Scientist: How does a small helical binder grip exposed strands where greasy side chains lie among charged and polar ones? The target is a YbjN domain-containing protein from Bryobacterales.

Target: MTPIETPTIAQIEELLAQNGYEVAELDGNVLRVKDVETSITFQAVLQGNVLYMTVNLTTVPAEAITADLMRLMLAHDNGISTSAFQLYDAGSGRTAVTLNNFCTLQNMGAEDQDDILSLAGYLMADLMEARDLLEAKLKG

Starting minibinder: SSFDLIGVIALLYSQAGKGMSLEEVLDIIANLLKKTDDDEDVEFALRIAVKIVKKYGYENLSDKNKELYEAMKEKAKEKGMEDLLKELENQ

Colleague: It has to cover the greasy parts without stranding polar groups. The structures and effects here come from prediction, not measurement, and real binding may differ.

Scientist: Binder F3, in the opening loop, lies against target N56 and T59, its backbone hydrogen-bonding to N56. Binder D27 has no steady contact. What happens to binding with F3E and D27Q?

Colleague: It is predicted to improve, so both carry forward. Neither new residue has a steady partner, so contacts don't explain the gain.

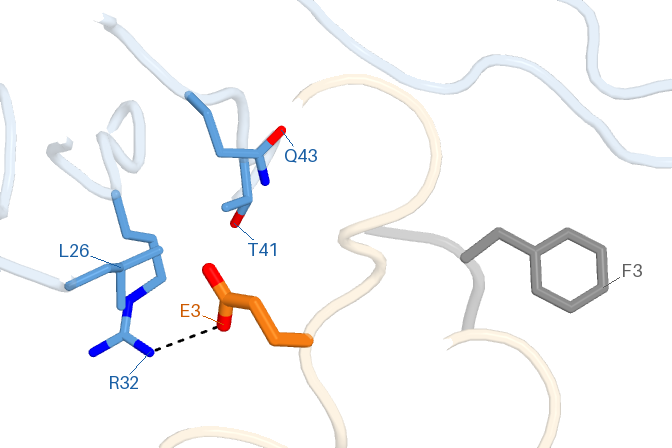
F3E near target R32 and Q43, with the old side chain gray, the new orange and target residues blue. Only one of the repeated predictions is pictured each time, with dashes for its possible hydrogen bonds; only those that persist from model to model count as bonds in the text.

Scientist: Binder E3 is unengaged, while K35 in helix 2 rests on target L26. Which binds more tightly, the E3L/K35Q variant or the running best?

Colleague: The running best, by a wide predicted margin. The binder sits differently, with L3 against target Q47 and V50 and Q35 unengaged. An exposed leucine may encourage another pose.

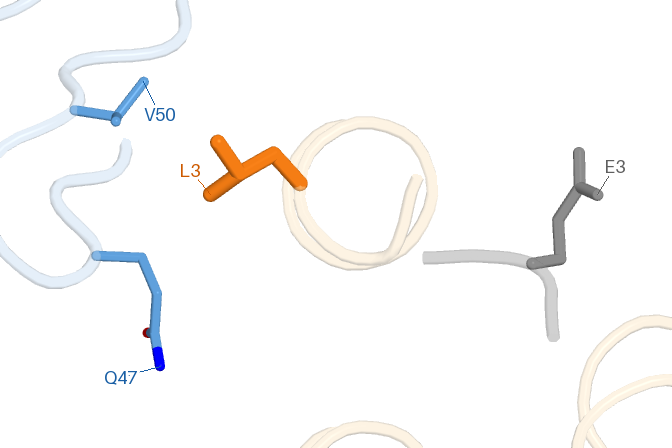
E3L with target Q47 and V50.

Scientist: In binder helix 1, A10 touches target Y88, and L11 covers target V45, Y52 and T54. Do A10M and L11M do anything to binding?

Colleague: Yes, they weaken it in the prediction. M10 keeps Y88, but M11 loses T54. Branched leucine may fit better, though either substitution could be responsible.

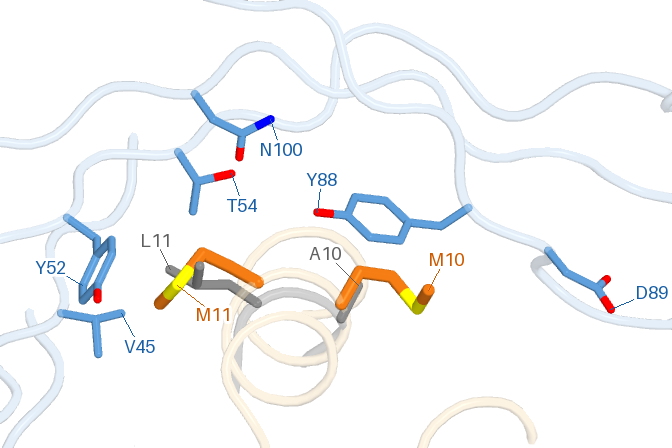
L11M and A10M with target V45, Y52, T54 and Y88.

Scientist: Binder E3 has no partner, N31 hydrogen-bonds to target D27, and L32 contacts target L26 and V30. What happens with E3Q, N31D and L32F?

Colleague: Predicted binding gets much weaker, and no reliable pose emerges. D31 might repel target D27, but it isn't tested alone.

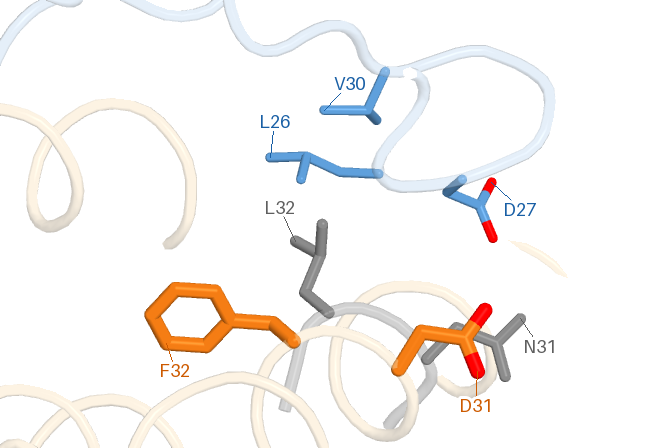
L32F and N31D overlaid on the earlier pose, near target L26, D27 and V30.

Scientist: Binder R47 in helix 3 touches target G91; L46 and L88 make no steady contact. How does L46I/R47F/L88I compare with the running best?

Colleague: The variant is predicted to bind more tightly, and all three stay. F47 spreads across target D89, A90 and G91, a stretch whose exposed backbone may suit a flat ring. Binder I6 gains target N56, while binder E40 and E43 lose their bonds to target R94 and S92. Credit can't yet be assigned.

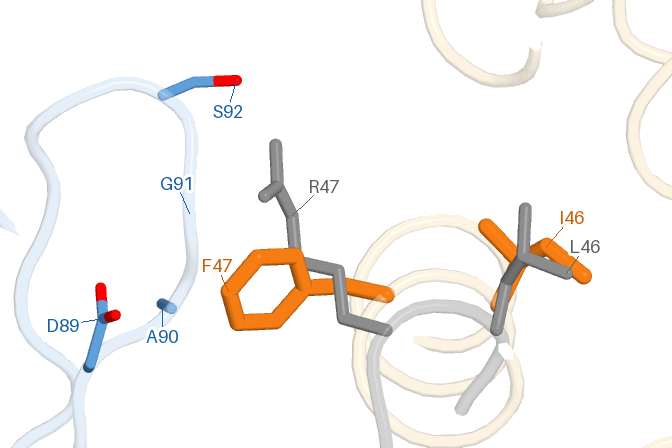
R47F and L46I beside target D89 through S92.

Scientist: Binder S14 grazes target Y88, and F47 covers that stretch. Do S14L and F47H affect binding?

Colleague: Yes, they are expected to weaken it. L14 settles against Y88 and binder E43 regains target S92, but H47 loses target D89. The smaller, more polar ring may cover the patch less well.

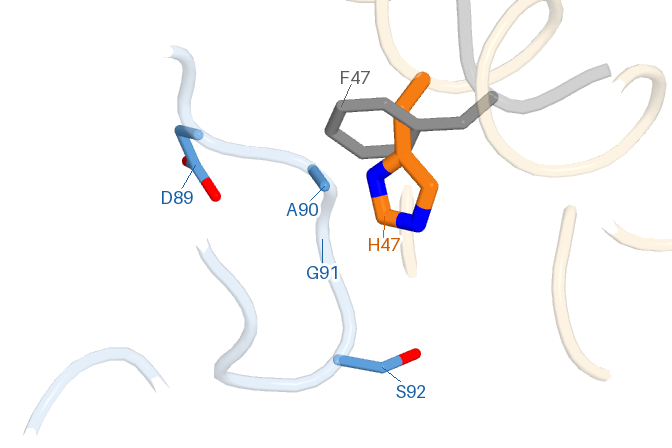
F47H beside target D89 through S92.

Scientist: Binder G7 skims target T54, N56 and T98, Q15 leans on target Q47, and F47 covers target D89 through G91. What happens with G7A, Q15A and F47R?

Colleague: Computed binding gets weaker. A7 presses on target T54, V55, N56 and T98, but A15 scarcely reaches Q47 and R47 keeps only G91. Those losses may outweigh any benefit from alanine.

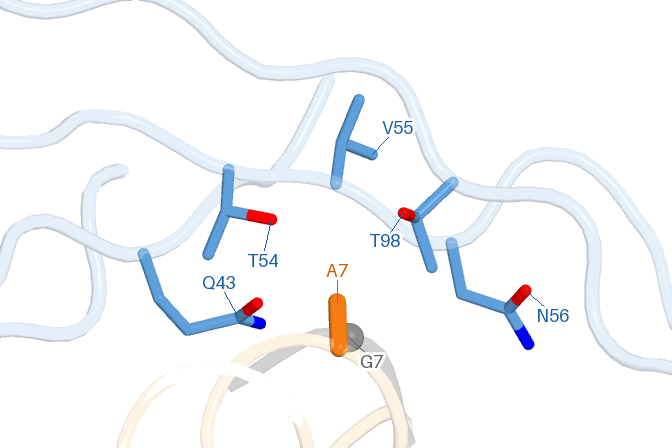
G7A with target T54, V55, N56 and T98.

Scientist: In the running best, binder E3 now forms a salt bridge with target R32. Binder Q15 touches target Q47, and L32 touches target L26. Which binds better, this or E3K/Q15Y/L32Q?

Colleague: The running best is strongly favored; the variant has no dependable predicted pose. Lysine near R32 and a polar group against L26 are both plausible liabilities.

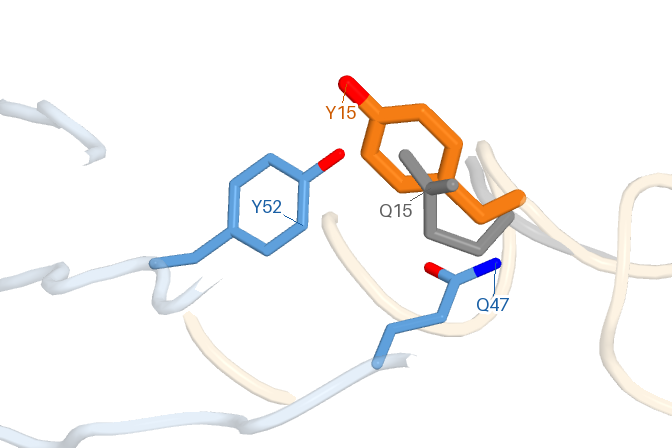
Q15Y overlaid on the earlier pose, near target Q47 and Y52.

Scientist: Binder L32 rests on target L26. Does L32F alone do anything?

Colleague: Yes, it weakens predicted binding, although F32 reaches target L26, D27 and V30. Binder D4 takes over the salt bridge to target R32 from E3 and loses its hydrogen bond to target N56. The bulkier ring may shift the binder.

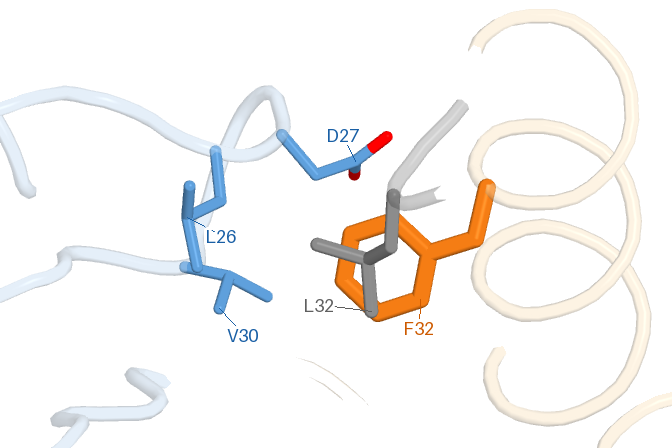
L32F with target L26, D27 and V30.

Scientist: Binder F47 spans target D89 through G91. What happens with just F47R?

Colleague: Modelled binding gets weaker. Arginine holds only G91, and binder E43's restored hydrogen bond to target S92 doesn't compensate. This isolates phenylalanine's advantage, probably its broader coverage.

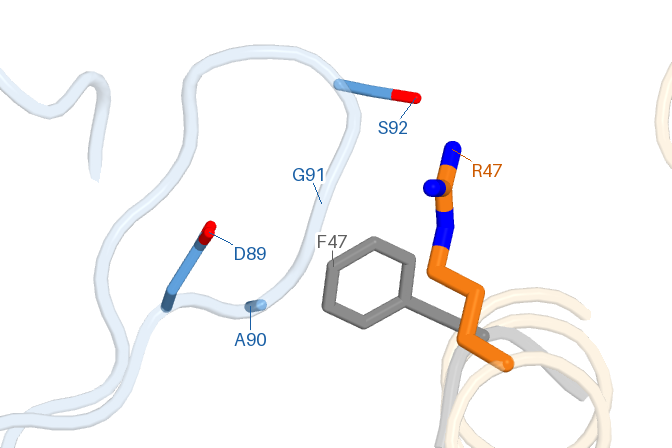
F47R beside target D89 through S92.

Scientist: Binder Q15 contacts target Q47, loop residue G19 brushes it, and K35 lies on target L26. How does Q15N/G19T/K35L compare with the running best?

Colleague: They look equivalent in the prediction, so the running best stands. N15 has only a light touch, T19 hydrogen-bonds to Q47, and L35 keeps L26. Gains and losses may cancel.

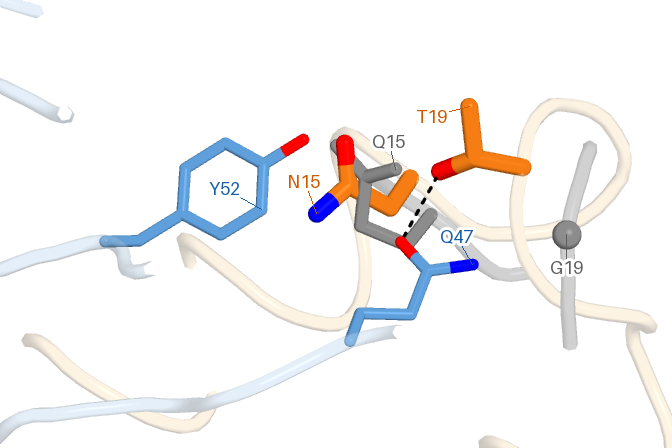
Q15N and G19T with target Q47 and Y52.

Scientist: Binder N31 hydrogen-bonds to target D27. Does N31A matter?

Colleague: Not really; it is predicted to be neutral, and N31 stays. Alanine hardly reaches D27, so the bond seems dispensable, perhaps because water substitutes readily.

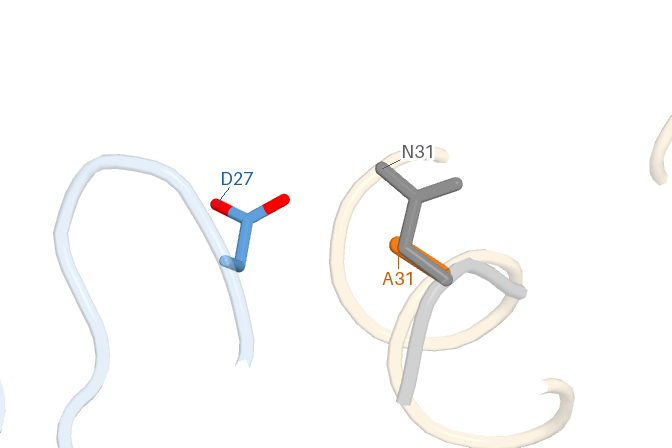
N31A with target D27.

Scientist: Binder G7 lies close to target T54, N56 and T98, and I28 sits against target D27. What happens with G7Q and I28S?

Colleague: Expected binding falls sharply, with no trustworthy pose. Glutamine may not fit where helix 1 approaches the strands, while serine gives up nonpolar surface.

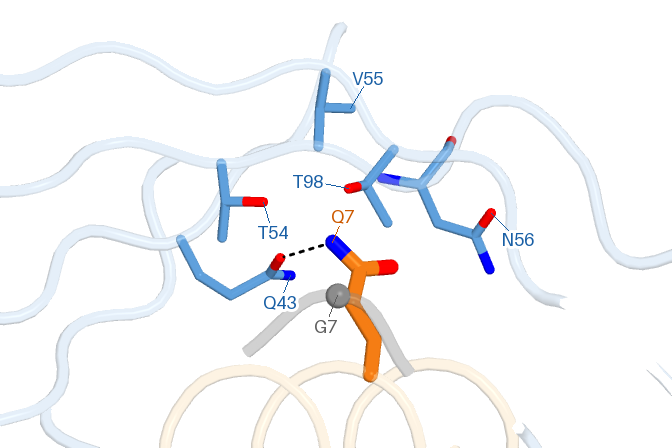
G7Q near target T54, N56 and T98.

Scientist: Binder V8 touches target Q43, and G19 brushes target Q47. Which binds more tightly, V8W/G19N or the running best?

Colleague: The prediction heavily favors the running best and cannot place the variant reliably. Tryptophan may be too large; position 19 accepted threonine earlier, though that doesn't clear asparagine.

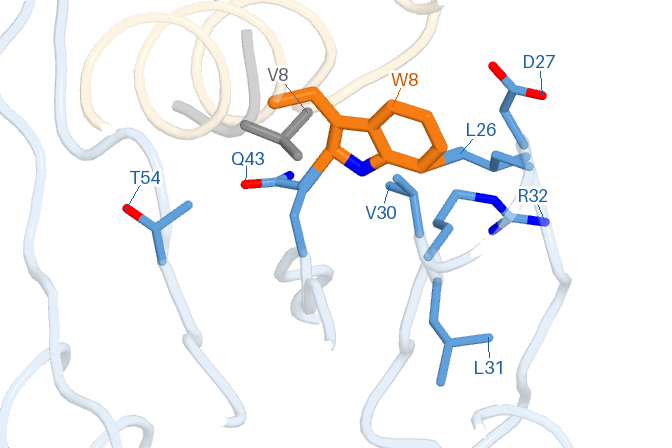
V8W near target V30, R32 and Q43.

Scientist: Binder K55 in helix 3 has no steady target contact. Does K55E do anything?

Colleague: Yes, it strengthens predicted binding and is kept. E55 has no partner either, although binder K18 gains a backbone hydrogen bond to target Q47. Any effect is presumably indirect.

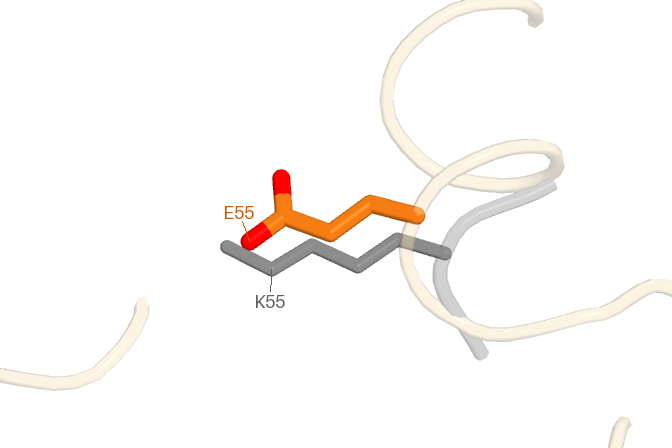
K55E, with no target residue close enough to draw.

Scientist: Binder Q15 now contacts target Q47 and Y52, hydrogen-bonding to Y52, and L32 touches target L26. What happens with Q15T and L32F?

Colleague: Predicted binding gets much weaker. T15 touches both residues but moves its hydrogen bond to Q47, F32 keeps L26, and binder K18 loses its bond. L32F was unfavorable alone, and the shorter threonine may add to that.

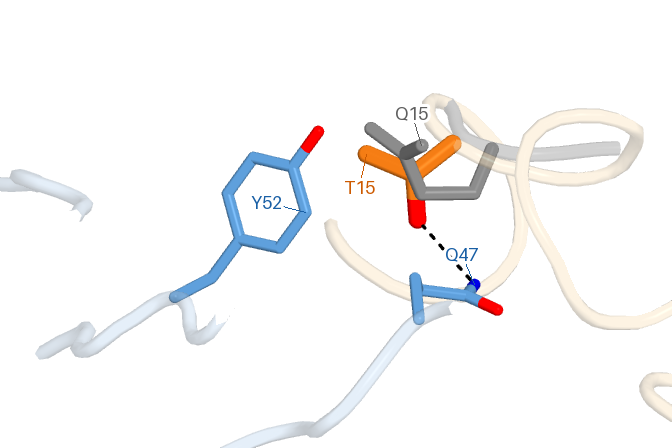
Q15T with target Q47 and Y52.

Scientist: Binder S2, in the opening loop, just grazes target R32. How does S2D compare with the running best?

Colleague: S2D is expected to bind more tightly and carries forward. Aspartate forms a salt bridge with target K34 and a hydrogen bond with target T41, probably anchoring the loop. The backbone bond to target Q47 passes from binder K18 to G19.

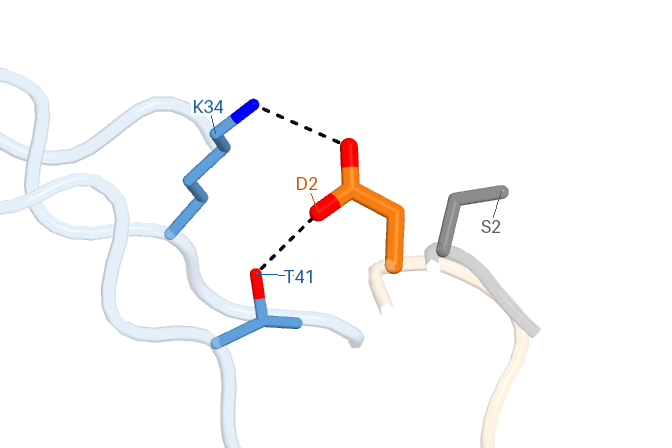
S2D with target K34 and T41.

Scientist: Binder L32 rests on target L26, and F47 on target D89 through G91. Do L32I and F47R change binding?

Colleague: Yes, they weaken it in the prediction. I32 only skims target L26 and V30. R47 touches G91 and hydrogen-bonds to target S92, but covers less, and binder D2 loses its partners. Arginine's known cost likely contributes.

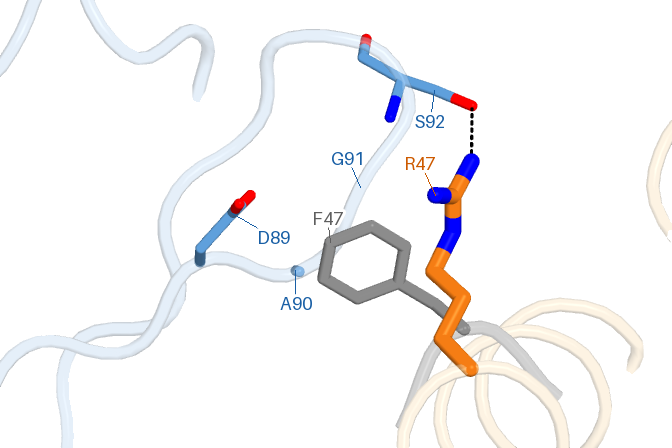
F47R with target D89, A90, G91 and S92.

Scientist: Which design is best overall?

Colleague: The one carrying S2D, F3E, D27Q, L46I, R47F, K55E and L88I, with a confidently modelled interface and far better predicted binding than the start.

Final design: SDEDLIGVIALLYSQAGKGMSLEEVLQIIANLLKKTDDDEDVEFAIFIAVKIVKEYGYENLSDKNKELYEAMKEKAKEKGMEDLLKEIENQ

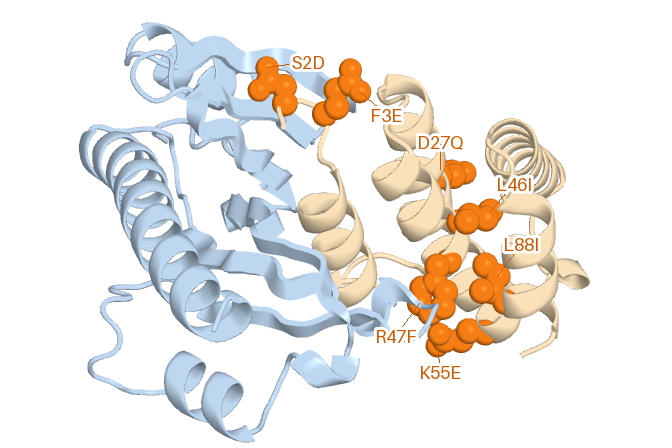
The final complex, with the target pale blue, the binder pale orange and changed side chains as orange spheres.

Scientist: So what does this target want?

Colleague: The predictions favor an acidic opening loop, with binder D2 meeting target K34 and T41, and D4 bonding to target Q43 and N56. They favor phenylalanine at binder 47 over target D89 through G91, and leucine at binder 32 against target L26. Glutamate at binder 55 helps for unclear reasons, while N31's hydrogen bond appears optional.

With less certainty, since these substitutions came in groups, they favor glutamate at binder 3, small residues at 7 and 8, leucine at 11 over target V45, Y52 and T54, and glutamine at 15 beside Y52. They argue against arginine at binder 47, phenylalanine at 32 and probably bulk where helix 1 meets the strands, and they show that extra contacts need not mean tighter predicted binding.